Mutating a minibinder against the 3' DNA-binding domain of primosomal protein N'

The target is a Eubacteriales protein containing a primosomal protein N' 3' DNA-binding domain. The sequence used here may be only one domain of that protein.

Target sequence: MLIKVQFLKEDKPSGREYTYRSDVPVKVGDKVQINSSAKGIVTEIDVPEEEVAAFADKVKSIVGLVEESETNKE

Starting binder, 88 residues: HLSRRQKRRRVRRLLERMLRIIEREREPAVMFAALSRTADEIPAVMDPYSHVPQFVGQVNAEAAQKGLSLAQIKRKLREFVLETLEDL

Folding the sequences together gives this model.
């Protein structure tokens, strides 16, 4: 599944949206681990494959969802 | 084996090279080819910057689809590279 994410800088969404593949279900607003050190917020899900057709080989997969260190209500 | 600081320095140099390519090239096809080669080196140095080659490819595709002018292309690419340098 293709998704768009926005990188977190100091725990705030910052900068542009980038396209990634996700092997796990995610929802808009979910916090994800993009790669080894960067986290992001999902801004779009079910992105059409045709949007990335011309640069599909540059699209990487996210690591997964970020688990919070403490329980939040909702 | 490179330290985190050495990796950042190498990525900075690659991004600065991209700025020089953006400034000097007059033909979009030549510019995108050079940018793509340079950008592809960045994820191998620092995985967090894997979006850099993606953005170059995205602007290339958008330019072809929408008929963007050279000035519009350069503005999009320059803004992105400067933003990335600021985050580095």
């Amino acid at each position: 599944m293709l998704i768009k994410v926005q990188f977190l800088k100091e725990d705030k969404p910052s900068g542009r949206e980038y396209t990634y593949r996700s092997d796990v279900p995610v929802k808009v607003g979910d916090k994800v681990q993009i790669n080894s050190s960067a986290k992001g917020i999902v801004t779009e899900i079910d992105v059409p494959e045709e949007e990335v057709a011309a640069f599909a080989d540059k699209v990487k997969s996210i690591v997964g969802l970020v688990e919070e260190s403490e329980t939040n209500k909702e | 084996h490179l330290s985190r600081r050495q990796k950042r320095r190498r990525v900075r140099r690659l991004l600065e090279r991209m700025l020089r390519i953006i400034e000097r090239e007059r033909e979009p096809a030549v510019m995108f080819a050079a940018l793509s080669r340079t950008a592809d080196e960045i994820p191998a140095v620092m995985d967090p910057y894997s979006h850099v080659p993606q953005f170059v490819g995205q602007v290339n595709a958008e330019a072809a689809q929408k008929g963007l002018s050279l000035a519009q292309i350069k503005r999009k690419l320059r803004e992105f590279v400067l933003e990335t340098l600021e985050d580095l």

The target's site includes strand residues Phe7, Tyr18, Thr19 and Tyr20, a polar loop from Asn35 to Ser37, and a stretch carrying Phe55, Lys58, Val59 and Lys60. Its Lys9 and Arg16 add further positive charge. The binder meets this surface with helix 3, the preceding loop, and parts of helices 2 and 4.

None of these binders has been made or assayed, so all structures and binding effects are predictions. Each step mutates the running best, initially the starting binder, and is compared with it.

The first step, Pro53Trp, ranks lower than the starting binder and is dropped. Binder Pro53, in helix 3, only grazes target Lys58. The variant has no reliable pose, so the cause is uncertain, but a bulky indole may fit poorly where the compact proline ring sits.

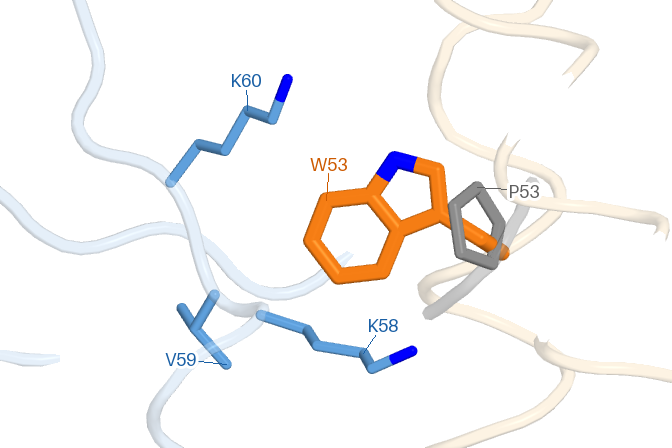
Pro53Trp near target Lys58, Val59 and Lys60, with the old side chain gray, the new one orange and target residues blue. The close-ups each come from a single predicted structure, whose polar contacts are dashed; the text follows the consensus of the predictions, so the two can differ.

Combining Pro53Val, Phe55Trp and Asp87Lys is predicted to be harmful, and the starting binder stays. Beforehand, binder Phe55 rests against target Arg16, and Asp87 in helix 4 forms a salt bridge with target Lys9. The new contacts cannot be assigned with confidence. Putting lysine opposite lysine could cause repulsion, though the lost proline or the larger aromatic ring could equally be responsible.

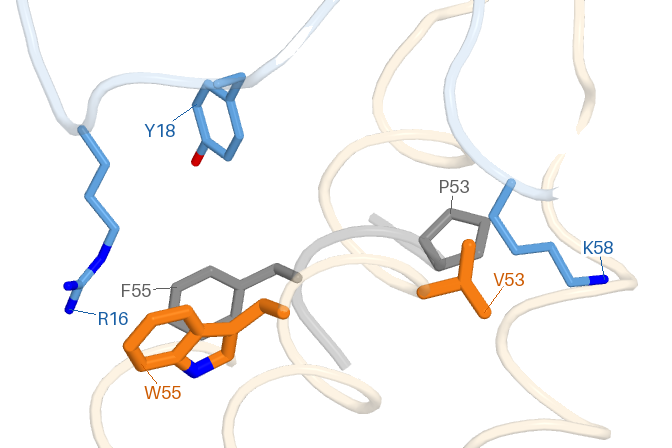
Phe55Trp and Pro53Val with target Arg16, Tyr18 and Lys58.

Gly57Ala ranks about the same and is not kept. The glycine in binder helix 3 hardly reaches target Phe55, whereas alanine's methyl group packs against the ring. There appears to be room for a small side chain, but filling it brings no clear predicted gain.

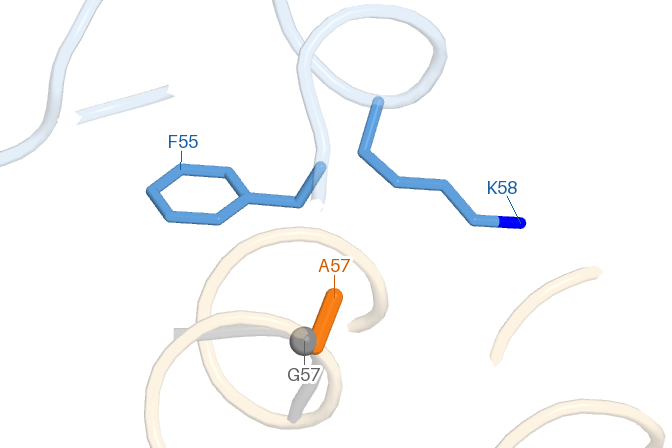
Gly57Ala beside target Phe55 and Lys58.

Pro48Glu is expected to enhance affinity. In the binder loop, proline makes only glancing contact with target Phe7, Asn35, Ser36 and Ser37. Glutamate forms a hydrogen bond to that Ser37, which suggests that a flexible acceptor suits this polar loop better than a nonpolar ring. The running best now carries Glu48.

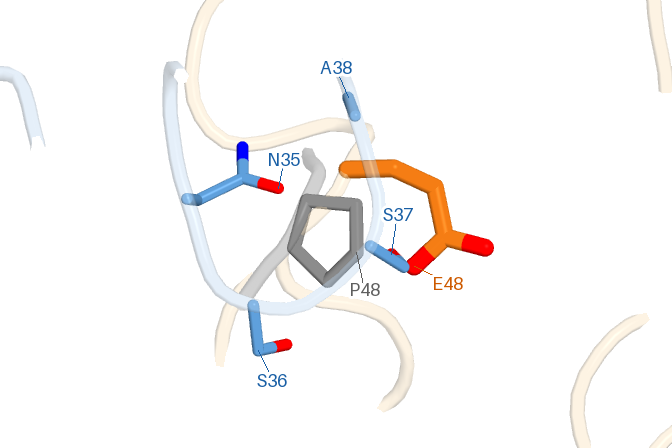
Pro48Glu alongside target Asn35, Ser36, Ser37 and Ala38.

With His51Tyr, the design ranks lower, so histidine stays. Binder His51 in helix 3 lies against target Phe7 and Tyr18, and the tyrosine variant cannot be placed reliably. Tyrosine is also aromatic, but its longer side chain may be too much for the space by these target rings.

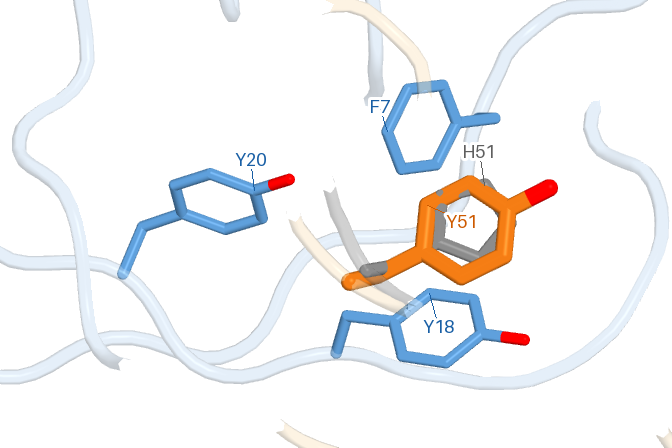
His51Tyr with target Phe7, Tyr18 and Tyr20.

Leu35Ile is predicted to be harmless, though it offers no advantage and is not retained. Neither side chain at this position in binder helix 2 keeps in contact with the target, consistent with a conservative swap away from the interface having little effect.

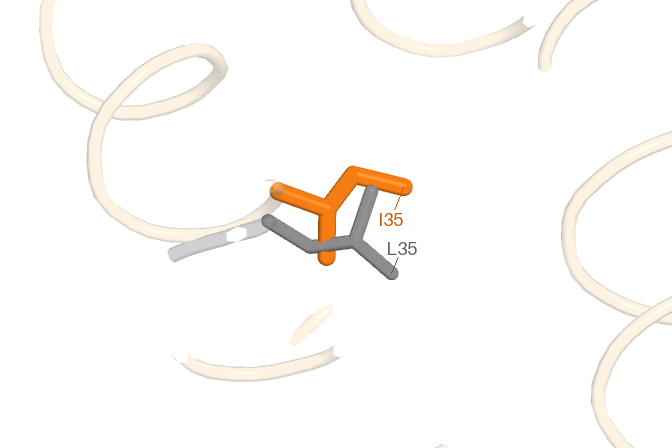
Leu35Ile, with no target residue close enough to be drawn.

Gln54Leu is expected to reduce affinity and is set aside. Binder Gln54, in helix 3, hydrogen bonds to the backbone of target Thr19 and packs against both that residue and target Phe55. Leucine's side chain cannot make the hydrogen bond. That loss may contribute, although there is no dependable pose to show what leucine does instead.

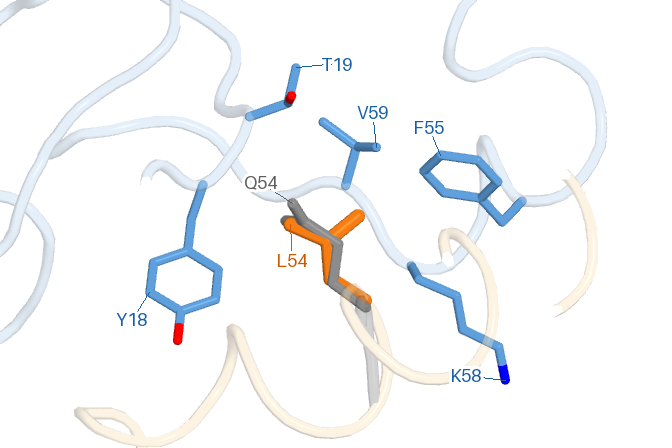
Gln54Leu among target Tyr18, Thr19, Phe55, Lys58 and Val59.

At the same position, Gln54Tyr ranks lower, leaving glutamine in place. The bound arrangement is again uncertain. Tyrosine can form hydrogen bonds, but its hydroxyl sits at the end of a large, rigid ring and probably cannot reproduce the amide's approach to target Thr19.

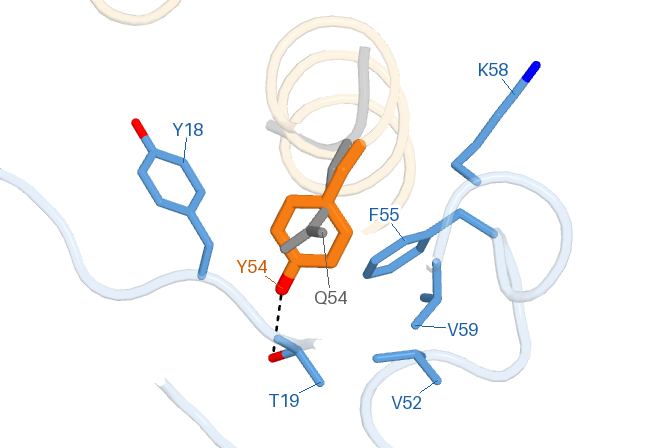
Gln54Tyr with target residues including Tyr18, Thr19, Phe55 and Val59.

Gln58Glu is predicted to be harmful and is discarded. The new glutamate in binder helix 3 keeps glutamine's packing against target Phe55 and gains a salt bridge to target Arg16. Elsewhere, binder Glu48 gains packing against target Ser37, but binder Glu83 loses its own bridge to Arg16. The acids at 58 and 83 may be competing for the arginine, so a new salt bridge need not be a net gain.

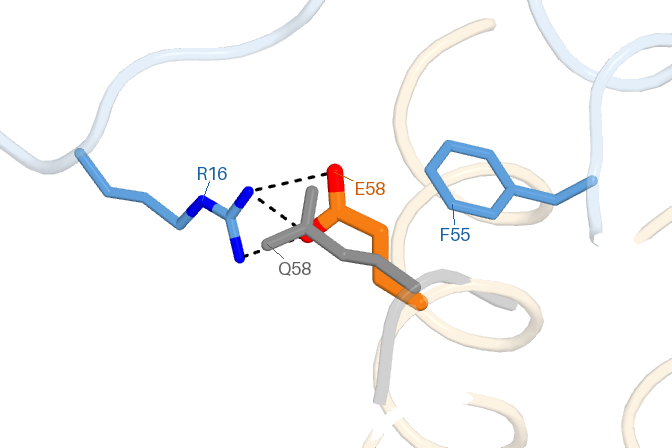
Gln58Glu near target Arg16 and Phe55.

A step combining Gln54Arg, Phe55Gln and Gln58Met ranks far lower and is not carried forward. The original helix 3 residues together touch target Arg16, Tyr18, Thr19 and Phe55, while the variant has no trustworthy pose. Adding arginine near a basic surface and removing an aromatic ring are both plausible costs, but their effects cannot be separated from each other or from methionine's.

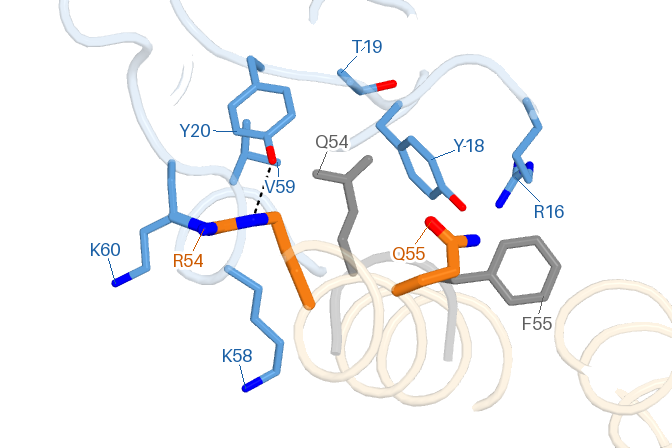
Gln54Arg and Phe55Gln with target residues including Arg16, Tyr18, Thr19 and Lys58.

Together, Glu48Asp, Glu79Asp and Glu83Tyr are expected to reduce affinity greatly, and all three glutamates stay. In the running best, Glu48 hydrogen bonds to target Ser37, Glu79 just reaches target Arg16, and Glu83 forms a salt bridge with it. The variant's placement is unresolved. Shorter acids may fall short of their partners, and tyrosine lacks the charge needed for the bridge.

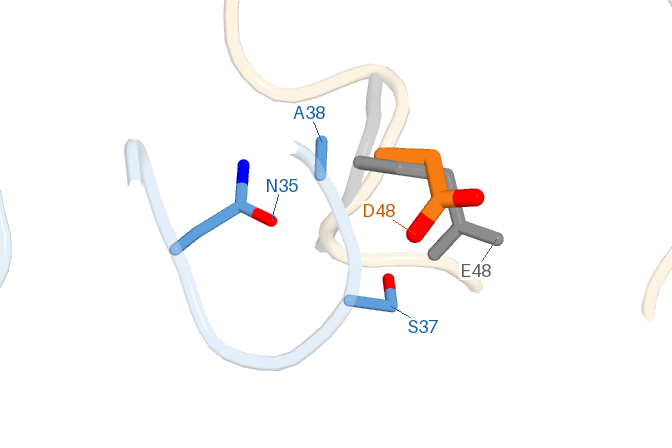
Glu48Asp near target Asn35, Ser37 and Ala38, with the variant laid onto the earlier design's pose.

Gln58Lys leaves the ranking about unchanged and is not adopted. Like glutamine, the binder's new lysine packs against target Phe55, presumably through its methylene groups. The position seems to tolerate a positive tip better than the negative one of glutamate.

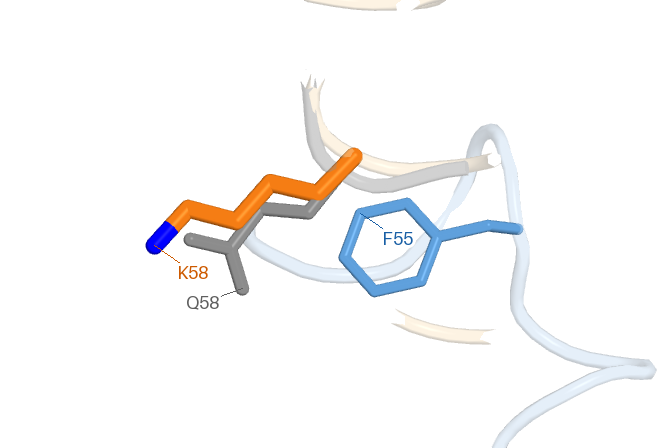
Gln58Lys beside target Phe55.

His51Leu, Pro53Leu and Gln58Lys in combination are predicted to be very harmful, and the set is dropped. No reliable pose shows what replaces the binder's contacts with target Phe7, Tyr18 and Phe55. Since Gln58Lys alone is about neutral, suspicion falls on losing the histidine ring, losing the proline, or both.

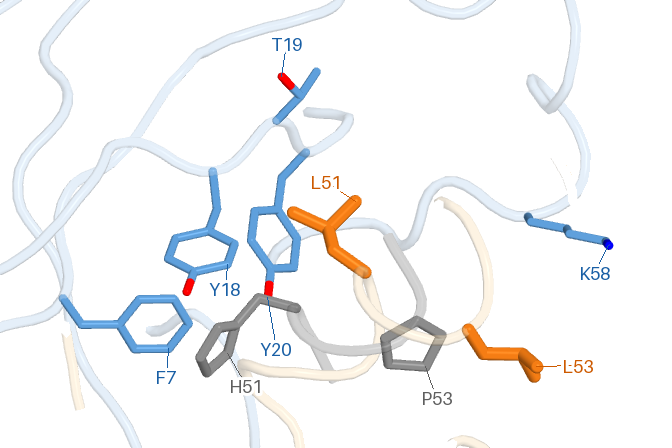
His51Leu and Pro53Leu with target Phe7, Tyr18, Thr19, Tyr20 and Lys58.

Asp47Phe ranks lower than the running best, which keeps aspartate. Binder Asp47, in the loop, makes a backbone hydrogen bond to target Asn35, bonds to both the backbone and side chain of target Ser36, and packs against both residues. Phenylalanine retains only the packing against Asn35, and binder Ser50 also loses its hydrogen bond to target Tyr20. Nonpolar bulk appears a poor substitute for this polar network.

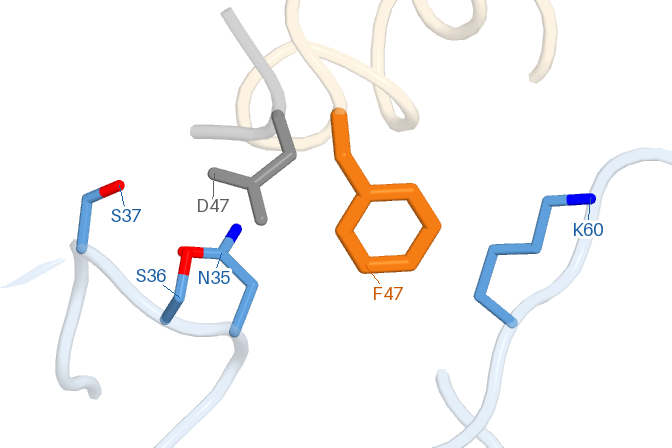
Asp47Phe near target Asn35, Ser36, Ser37 and Lys60.

The mutations Gln54His, Gln58Val and Glu83Asp are together expected to reduce affinity sharply, and none is kept. The replaced binder residues contact target Thr19, Phe55 and Arg16, and the new complex is too uncertain to interpret. Each mutation changes a side chain's reach or shape, so several contacts may suffer at once.

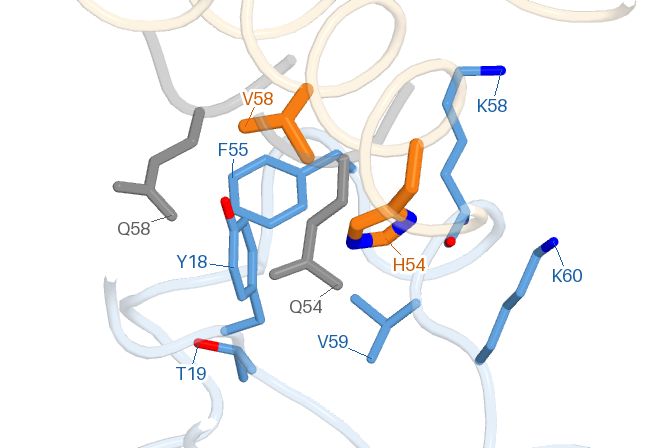
Gln54His and Gln58Val with target residues including Tyr18, Thr19, Phe55 and Lys58.

His51Pro ranks far lower and is discarded. It removes the binder ring that lies against target Phe7 and Tyr18, and no convincing pose emerges. Proline also lacks a backbone NH and restricts the chain's geometry, so it may disturb this part of helix 3 as well.

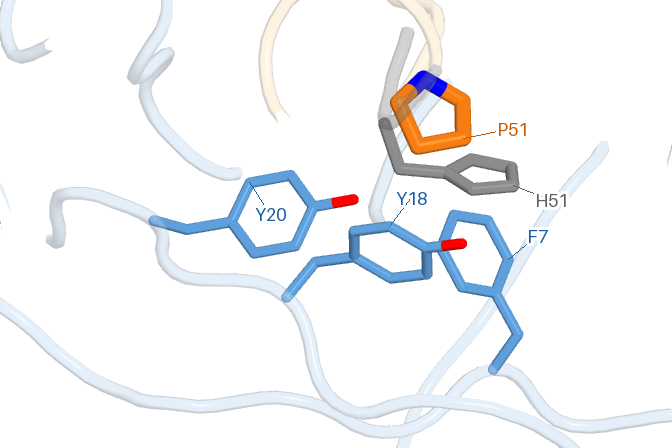
His51Pro beside target Phe7, Tyr18 and Tyr20.

Ala29Arg, Ser50Thr and Gln58Met together are expected to enhance affinity greatly, and all three enter the running best. In helix 3, binder Thr50 keeps serine's hydrogen bond to target Tyr20, adds one to target Asn35 and packs against target Lys60. Binder Met58 retains contact with target Phe55 and also reaches target Tyr18, which binder Phe80 ceases to touch. Position 29, in helix 2, has no lasting target contact before or after.

Threonine's extra methyl group and methionine's flexible, nonpolar chain plausibly improve the fit, but no mutation is isolated here. Met58 also appears in an earlier combination that ranks far lower, so it does not secure a gain regardless of its neighbours.

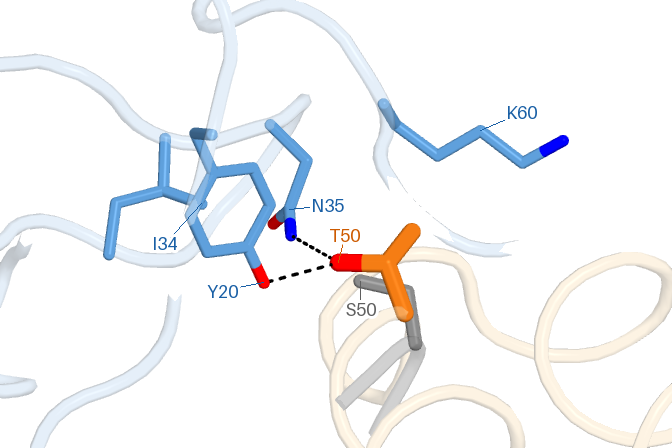
Ser50Thr with target Tyr20, Ile34, Asn35 and Lys60.

With Thr50Asp, Gln54Val and Phe55His, the design ranks higher and becomes the running best. Binder Asp50 loses the hydrogen bond to target Asn35 but keeps the one to Tyr20, and packs against target Tyr20 and Lys60, whose charge may favor an acid. Binder Val54 gives up glutamine's contacts with target Tyr18 and Thr19 and sits against target Phe55, Lys58 and Val59. Binder His55 stays on target Tyr18 but leaves Arg16. Elsewhere, binder Glu79 gains a salt bridge to target Arg16, and binder Phe80 returns to target Tyr18 as Met58 leaves it.

The hydrogen bond to target Thr19 is therefore dispensable in this setting. Compact valine may fit a nonpolar patch in a way that leucine and tyrosine cannot, or the accompanying mutations may compensate for the loss.

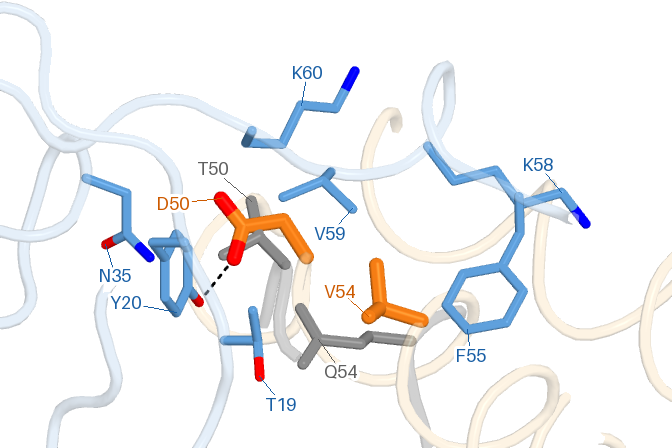
Gln54Val and Thr50Asp with target residues including Tyr20, Phe55, Lys58, Val59 and Lys60.

Asp47Asn is predicted to be harmful, so aspartate remains. Of the binder aspartate's network with target Asn35 and Ser36, asparagine keeps just the hydrogen bonding to Ser36 itself, without the backbone bonds or packing. Binder Glu79 also loses its bridge to target Arg16. The two side chains are nearly the same size, so this result and Asp47Phe both suggest that the carboxylate matters.

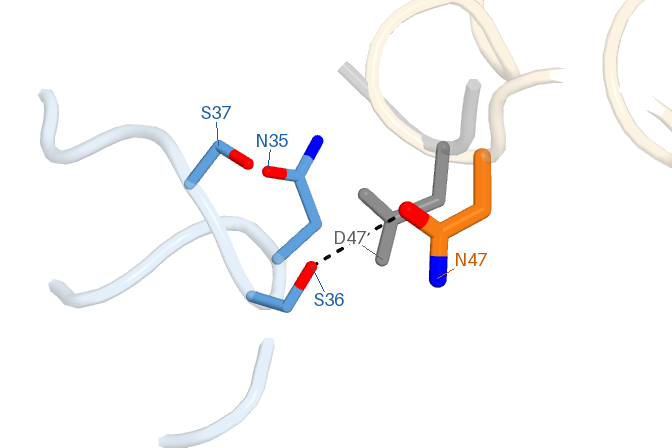
Asp47Asn alongside target Asn35, Ser36 and Ser37.

The overall best design carries Ala29Arg, Pro48Glu, Ser50Asp, Gln54Val, Phe55His and Gln58Met. It ranks far higher than the starting binder, and its interface is predicted with confidence.

Final sequence: HLSRRQKRRRVRRLLERMLRIIEREREPRVMFAALSRTADEIPAVMDEYDHVPVHVGMVNAEAAQKGLSLAQIKRKLREFVLETLEDL

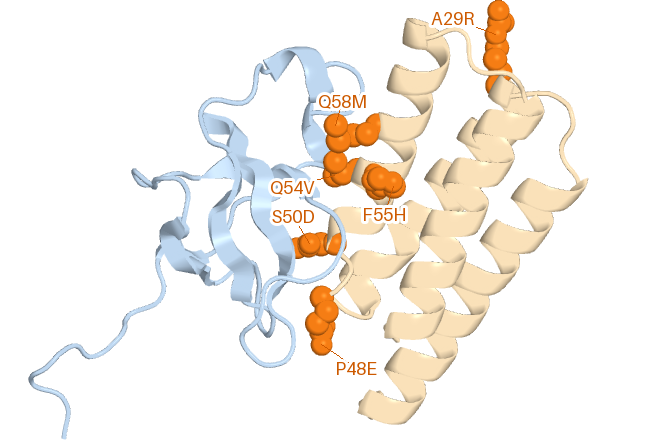
The whole final complex, with the target pale blue, the binder pale orange and side chains that differ from the start as orange spheres.

Against the target's Asn35 to Ser37 loop and Tyr20, the predictions favor hydrogen-bonding side chains: aspartate at binder position 47, glutamate at 48, and a small polar residue such as aspartate or threonine at 50. Against target Phe7 and Tyr18 they favor histidine at 51, with binder His55 and Phe80 also covering Tyr18. Around target Phe55, the preferred design has compact valine at 54 and flexible methionine at 58. Single mutations support the choices at 47, 48 and 51, whereas those at 50, 54, 55 and 58 are supported only in combination.

The favored design also meets the target's positive charges with acids, pairing binder Asp40 with target Lys58, binder Glu79 and Glu83 with target Arg16, and binder Asp87 with target Lys9. On the binder, the predictions argue against removing the carboxylate at 47, replacing His51, putting larger residues in place of Pro53, using leucine or tyrosine at 54, and adding an acid at 58 that may compete for an arginine already paired.